A lone glutamate sat in a loop beside the largely hydrophobic strands of this site on the target, a BIG2 domain-containing protein from Streptomyces. The binder was a nanobody. Every structure and outcome here reflects a computer prediction of the interface, and none was measured in a lab.

Target sequence: MHDLCVRSGTTVNVVLEPRVKSPWPQPRSSNPMLALVTSSATDSRGVTRVTVRAARTGTVTVTWGSQSAPLFTLRLSVAAYPVQ

Starting nanobody: EVQLVESGGGLVKPGGSLRLSCAASGRTLSTDNMAWFRQAPGKEREFVSAIFYSGGTYYADSVKGRFTISRDNAKNSLYLQMNSLRAEDTAVYYCAAHRGPVVIDDEGFYDYWGQGTLVTVSS

A model of the two together, with the target as the first chain:
Amino acid sequence: MHDLCVRSGTTVNVVLEPRVKSPWPQPRSSNPMLALVTSSATDSRGVTRVTVRAARTGTVTVTWGSQSAPLFTLRLSVAAYPVQ
Amino acid sequence: EVQLVESGGGLVKPGGSLRLSCAASGRTLSTDNMAWFRQAPGKEREFVSAIFYSGGTYYADSVKGRFTISRDNAKNSLYLQMNSLRAEDTAVYYCAAHRGPVVIDDEGFYDYWGQGTLVTVSS
């Protein structure tokens, strides 16, 4: 799990390198009202670009994979103002 | 102690080329994803380009086709070749490092930073 603090209204691009055995699964937001996955696309090299809009203040996770065995988890702390 | 040190900044005319370097000490970069960010006067720091430790690359739309990121693991160094430079490319350029399978275009994602090198594109 990786933590990131962003200002509300920010769009974050998450770029994932190709996986050896299978493509990255579709990411899921724990609360789309706070942060929404607006696009997910994989190019011909297997590089996946996911766009996340941080819309409202709060803490939300974006997860690739199942809850019991996640491949990667991003925890977003969405704030009205920049934080350290 | 980890240090990232950029070099190669300078004054260049529009349409010109410049090559930036980032040398690391106290940390072996071969397992890091590396990125370039830039900050123009009065503006927030913005993403320029990233390279995965495996060699895959990603560019901001504003520089795609003009800039090329590369790395030389034997020299523990990151490079940015900048071609077809424009006045709006004028900024302090920073290198940054992060470990993991992901790069993100937000400066808060990166753990280590250089102190910057100034690029001025002016007639």

Numbering runs sequentially along each chain, with no antibody scheme applied.

At the start, the binder's CDR3 ran alongside a target strand, with Pro101, Val103 and Asp105 making backbone hydrogen bonds to the target's Glu17 (that glutamate), Val15 and Asn13, respectively. Between them, the binder's Val102 and Ile104 rested on hydrophobic side chains. CDR2 added contacts through Phe52, Ser54, Thr57 and Tyr58. This nanobody was the first working design, meaning the best so far, from which each variant was made and against which it was judged.

## Positions 52, 53 and 58

Phe52 to Lys, Tyr53 to His and Tyr58 to Trp together made the modelled interaction much weaker. Phe52 had covered the target's Val15, Leu16 and Glu17, Tyr53 had grazed Glu17, and Tyr58 had met Val15 and Arg49. The variant could not be placed reliably. A charge against hydrophobic surface was a plausible cause, though no edit was isolated.

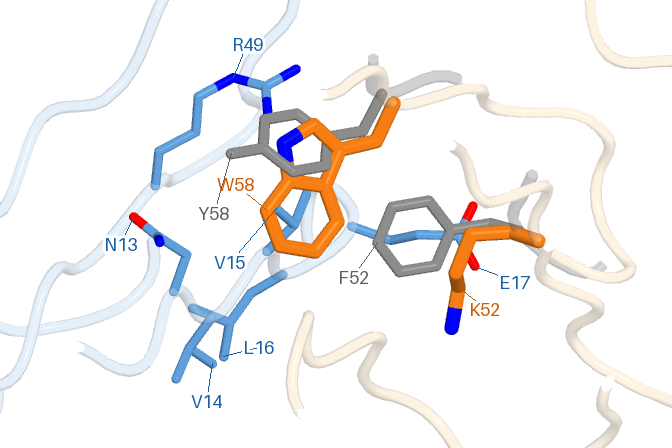
Phe52 to Lys and Tyr58 to Trp near the target's Val15, Glu17 and Arg49, with old side chains gray, new ones orange and target residues blue. Each close-up shows one of several predicted models, with close polar atoms joined by dashes; the description keeps to bonds found in a majority of the models.

## Positions 103, 108 and 109

With Val103 to Trp, Gly108 to Ile and Phe109 to Ile, predicted affinity fell sharply. The original residues had lain by the target's Val15, Leu4 and His2, respectively, and no dependable binding geometry remained. Tryptophan may have been too bulky for the paired strands, or the loop may have needed glycine's flexibility.

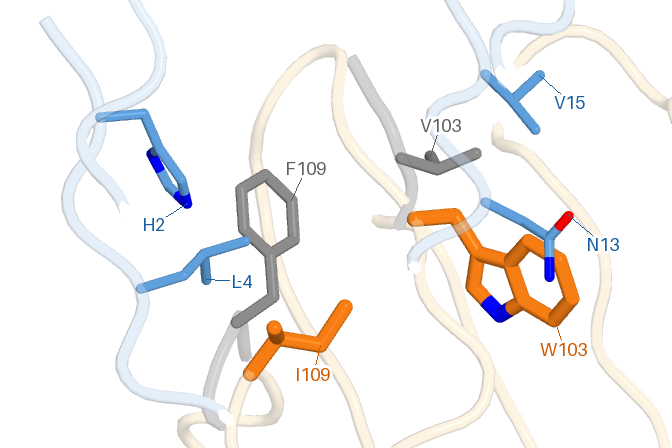
Val103 to Trp and Phe109 to Ile, with the target's His2, Leu4 and Val15.

## Positions 53, 103 and 104

Combining Tyr53 to Val, Val103 to Met and Ile104 to Gln greatly weakened the modelled interaction. Val103 had leaned on the target's Val15, and Ile104 on Val14 and Leu74. The new arrangement was uncertain, but glutamine's polar amide seemed a poor match for that greasy patch.

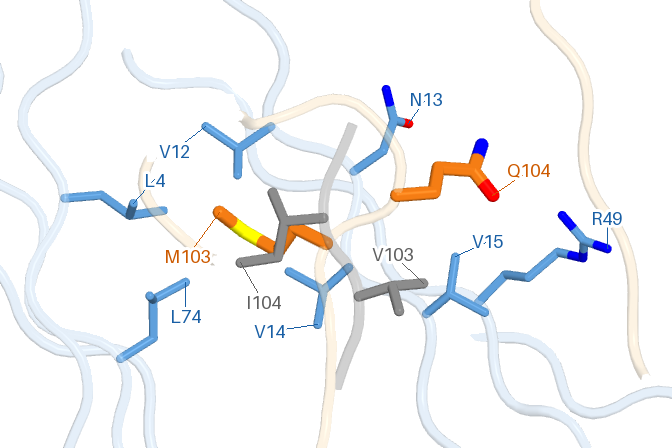
Ile104 to Gln and Val103 to Met beside the target's Val14, Val15 and Leu74.

## Positions 104, 106 and 108

Ile104 to Phe, Asp106 to Lys and Gly108 to Gln decreased predicted affinity. Phe104 left the target's Val14 and Leu74 for Asn13, Val15 and Arg49, and took over the backbone bond to Asn13 from the binder's Asp105. Lys106 and Gln108 both touched the target's Leu4, and Gln108 bonded to the Cys5 backbone. Those contacts apparently did not make up for the disturbed strand pairing.

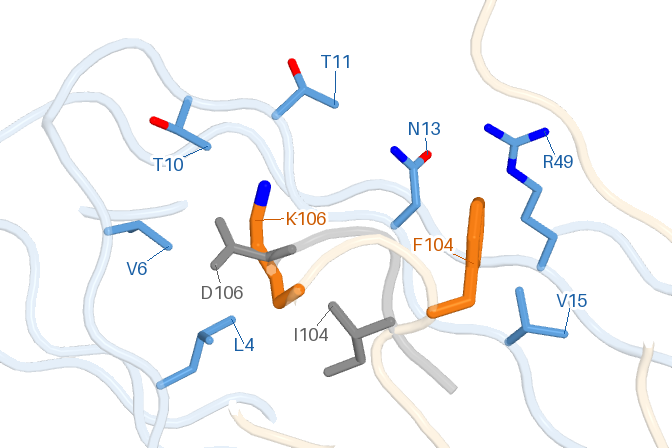
Ile104 to Phe and Asp106 to Lys, with the target's Leu4, Asn13, Val15 and Arg49.

## Positions 52, 105 and 109

After Phe52 to Pro, Asp105 to Ser and Phe109 to Leu, the modelled interaction got weaker. Phe52 had spanned the target's Val15 through Glu17, and Asp105 had held Asn13 by both backbone and side chain. Either loss could have mattered, but the complex was too uncertain to tell.

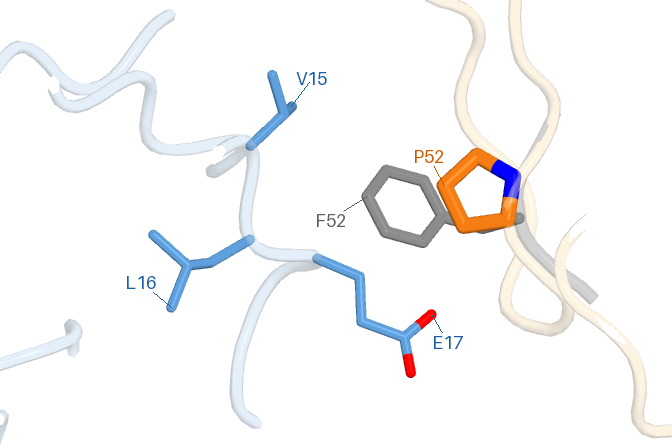
Phe52 to Pro, overlaid on the working design's pose, by the target's Val15, Leu16 and Glu17.

## Positions 53, 57 and 106

The variant carrying Tyr53 to Arg, Thr57 to Val and Asp106 to Gly had lower predicted affinity. Neither Arg53 nor Val57 found a lasting partner, and Thr57's backbone hydrogen bond to the target's Arg45 was gone. Gly106 only brushed the target's Leu4, while the binder's Val103 stopped packing against Val15. Several small losses may have added up.

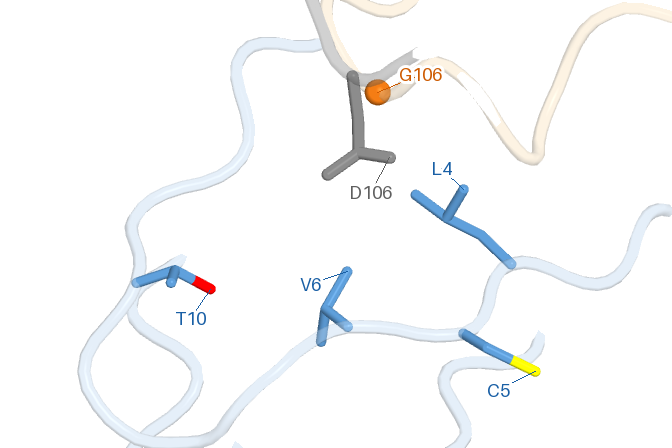
Asp106 to Gly near the target's Leu4, Cys5 and Val6.

## Position 52

Phe52 to Ile, on its own, weakened the modelled interaction. Where the ring had reached the target's Val15, Leu16 and Glu17, isoleucine reached only Val15. The binder shifted, gaining some CDR3 contacts but losing the bonds from Ser54 and Pro101 to the target's Glu17, and the salt bridge from framework Glu44 to the target's Arg7. This suggested that the broad ring helped set the binder's position.

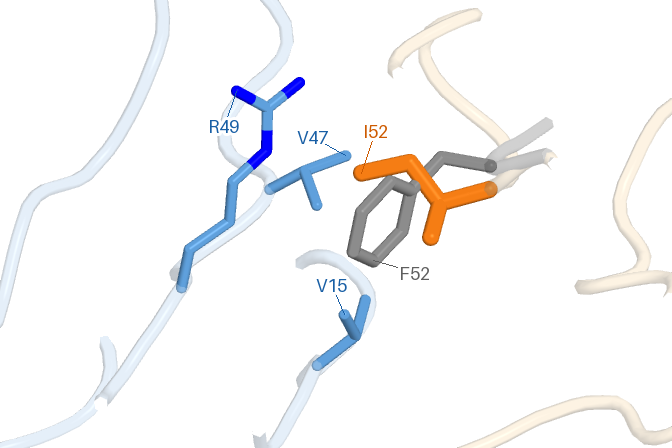
Phe52 to Ile, with the old binder overlaid on the new pose, near the target's Val15, Val47 and Arg49.

## Positions 58, 101 and 102

Tyr58 to Gly, Pro101 to Phe and Val102 to Leu brought a large decrease in predicted affinity. Tyr58 had bonded to the target's Arg49, Pro101 had touched Trp24, and Val102 had nestled among Val14, Leu16 and Phe72. With all three changed and no credible placement, the blame could not be divided.

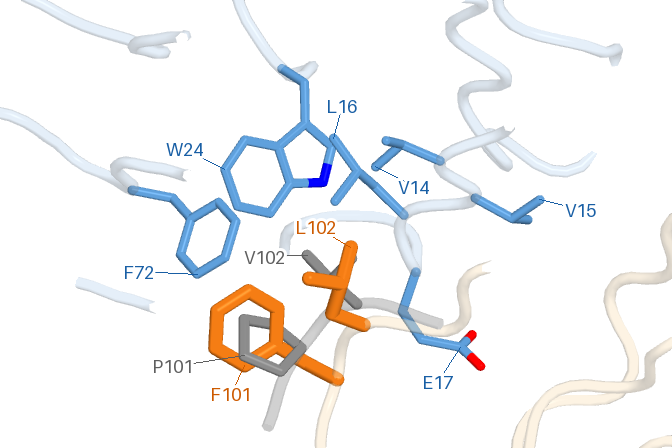
Pro101 to Phe and Val102 to Leu among the target's Leu16, Glu17, Trp24 and Phe72.

## Position 109

Phe109 to Ser left predicted affinity about the same, and the edit was not kept. The ring had rested on the target's His2, whereas serine only skimmed His2 and Leu4. Elsewhere, gains and losses seemed to balance: the target's Glu17, for example, lost its bond to the binder's Pro101 and gained one to Gly56. In this background, the ring appeared to contribute little.

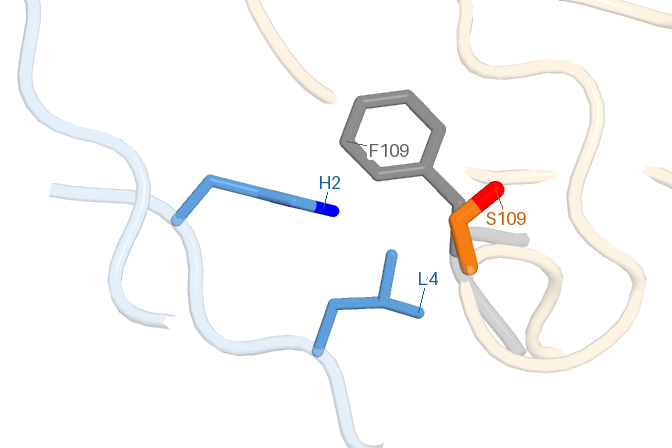
Phe109 to Ser beside the target's His2 and Leu4.

## Position 102

The single edit Val102 to Asn made the modelled interaction far weaker. Valine had fitted against the target's Val14, Leu16 and Phe72, and without it the binder had no well-defined position. Asparagine is similar in size, so polarity was the likely problem: burying an amide costs hydrogen bonds to water that hydrocarbon neighbours cannot replace.

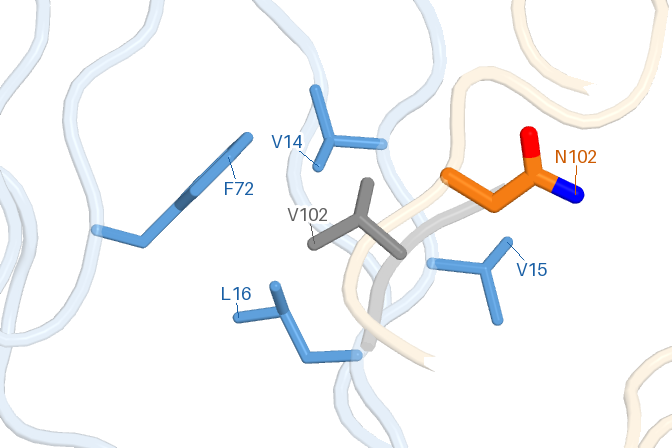
Val102 to Asn facing the target's Val14, Leu16 and Phe72.

## Positions 52, 102 and 109

When Phe52 to Asn, Val102 to Tyr and Phe109 to Gln were combined, predicted affinity dropped steeply. No trustworthy complex emerged. The binder's Phe52 and Val102 had both touched the target's Leu16, and each had already proved sensitive alone, so the result fitted a need for well-shaped hydrophobic side chains there.

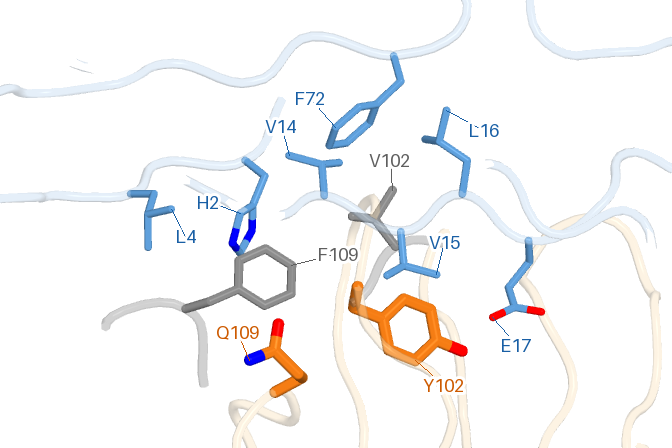
Val102 to Tyr and Phe109 to Gln, with the target's His2, Val14, Leu16 and Phe72.

## Position 106

Asp106 to Leu increased predicted affinity, and this variant became the working design. Aspartate had touched only the target's Leu4, while leucine reached Leu4, Val6 and Val12. The binder's Phe109 also settled against Leu4. Leucine probably suited this nonpolar patch because it covered more of it without burying a charge, which neither the earlier lysine nor glycine had offered.

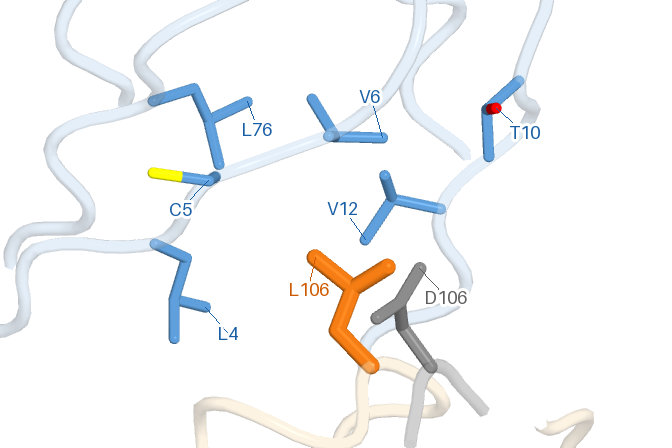
Asp106 to Leu by the target's Leu4, Val6 and Val12.

## Positions 33, 103 and 104

Adding Asn33 to Thr, Val103 to Ile and Ile104 to Val made the modelled interaction much stronger, and all three joined Leu106 in the working design. Position 33, in CDR1, had no stable target contact before or after. Ile103 kept the backbone bond to the target's Val15. Val104 touched only Val14, where isoleucine had also reached Leu4 and Leu74.

Elsewhere, the binder's Ser54 and Pro101 gained contacts with the target's Glu17, and Phe109 reached Leu74. The binder's Lys64 no longer sat near the like-charged target Arg49, though Glu44 lost its salt bridge. The binder may have seated more comfortably, but the contacts did not fully explain so large a gain or single out an edit.

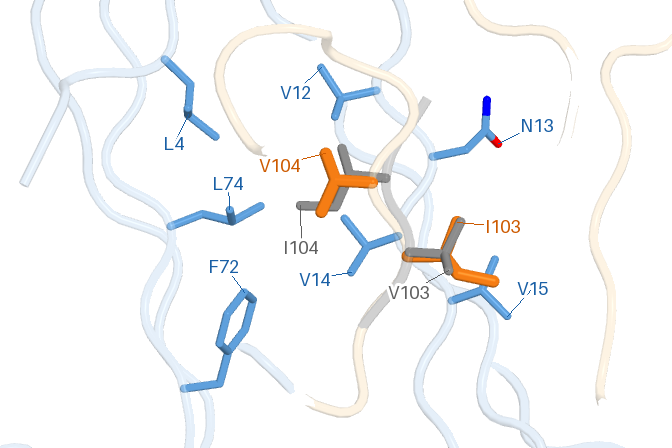
Ile104 to Val and Val103 to Ile along the target's Asn13, Val14 and Val15.

## Positions 103, 105 and 106

Ile103 to Val, Asp105 to Pro and Leu106 to Asp sharply decreased predicted affinity. Val103 kept its backbone bond, but Pro105, lacking a backbone NH and a polar side chain, made none of aspartate's hydrogen bonds to the target's Asn13. Asp106 gave up the target's Val6 and Val12, and the binder's Phe109 left Leu4 and Leu74 for His2. Lost pairing and lost hydrophobic cover probably both contributed.

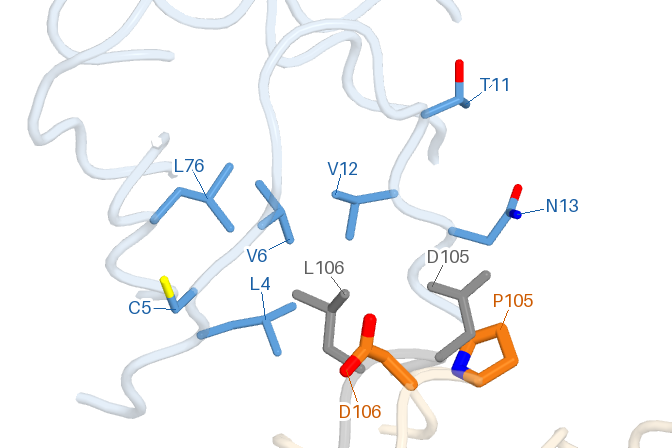
Leu106 to Asp and Asp105 to Pro near the target's Leu4, Val6, Val12 and Asn13.

## Positions 101, 104 and 108

With Pro101 to Arg, Val104 to Tyr and Gly108 to Tyr, the modelled interaction became much weaker. Arg101 formed a salt bridge with the target's Glu17, but the backbone bonds to that residue from binder positions 101 and 54 disappeared. Tyr104 reached the target's Leu4, Val14 and Leu74, while the binder's Leu106 lost Leu4 and Tyr108 hardly engaged. The larger side chains seemed to gain contacts at the expense of overall fit.

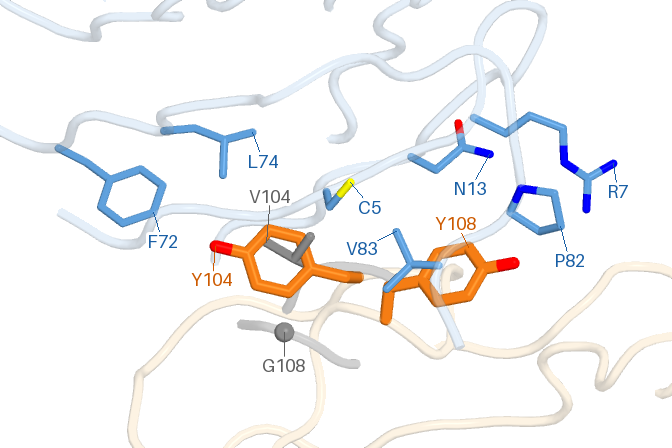
Val104 to Tyr and Gly108 to Tyr, with the target's Cys5, Leu74 and Pro82.

## Positions 101, 108 and 109

Pro101 to Tyr, Gly108 to Phe and Phe109 to Val gave far lower predicted affinity. Pro101 had paired with the target's Glu17, and Phe109 by now covered Leu4, Phe72 and Leu74. The variant's placement was unresolved, but replacing both proline and glycine with aromatics may have reshaped CDR3.

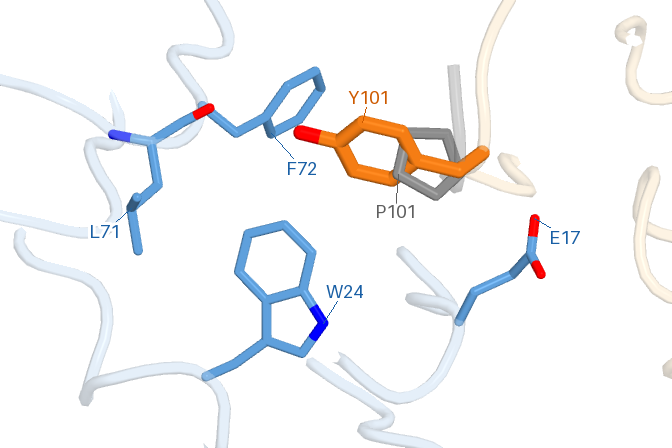
Pro101 to Tyr near the target's Glu17, Trp24 and Phe72.

## Positions 105, 106 and 109

Together, Asp105 to Pro, Leu106 to Asp and Phe109 to Glu weakened the modelled interaction severely. The old residues had bonded to the target's Asn13 and covered the hydrophobic surface around Leu4. No convincing complex was found, plausibly because proline disrupted the pairing while two carboxylates would have faced nonpolar side chains.

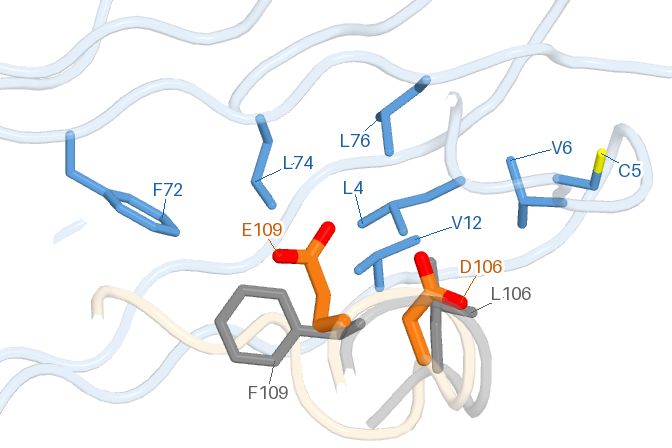
Phe109 to Glu and Leu106 to Asp, overlaid on the working design's pose, by the target's Leu4, Val6, Phe72 and Leu74.

## What the predictions favored

The best design carried Asn33 to Thr, Val103 to Ile, Ile104 to Val and Asp106 to Leu. Its interface was confidently modelled, and its predicted affinity was far above that of the start.

Final sequence: EVQLVESGGGLVKPGGSLRLSCAASGRTLSTDTMAWFRQAPGKEREFVSAIFYSGGTYYADSVKGRFTISRDNAKNSLYLQMNSLRAEDTAVYYCAAHRGPVIVDLEGFYDYWGQGTLVTVSS

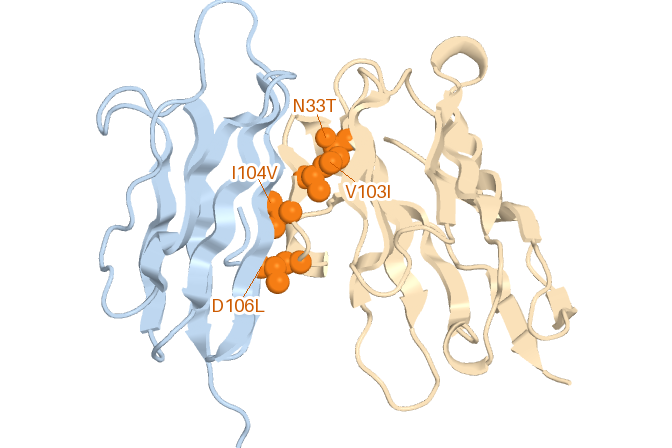
The whole final complex, with the target pale blue, the binder pale orange and side chains that differ from the start as orange spheres.

The predictions favored a CDR3 that paired its backbone with the target's Glu17, Val15 and Asn13, here through Pro101, Ile103 and Asp105. Around that pairing they favored compact hydrophobic side chains: Val102 against the target's Leu16 and Phe72, Val104 against Val14, and Leu106 over Leu4, Val6 and Val12. In CDR2, an aromatic ring at 52 was preferred to isoleucine, with Ser54 bonding to the target's Glu17 and Tyr58 lying across Asn13, Val15 and Arg49. The binder's Phe109 was dispensable early, but later joined the hydrophobic cluster and was not retested alone.

Single edits gave the clearest evidence, supporting Phe52, Val102 and Leu106 and arguing against polar or charged residues at 102 and 106. Less directly, the combined edits suggested avoiding proline at 105 and large side chains at 101, 103, 104 and 108, even where they added contacts.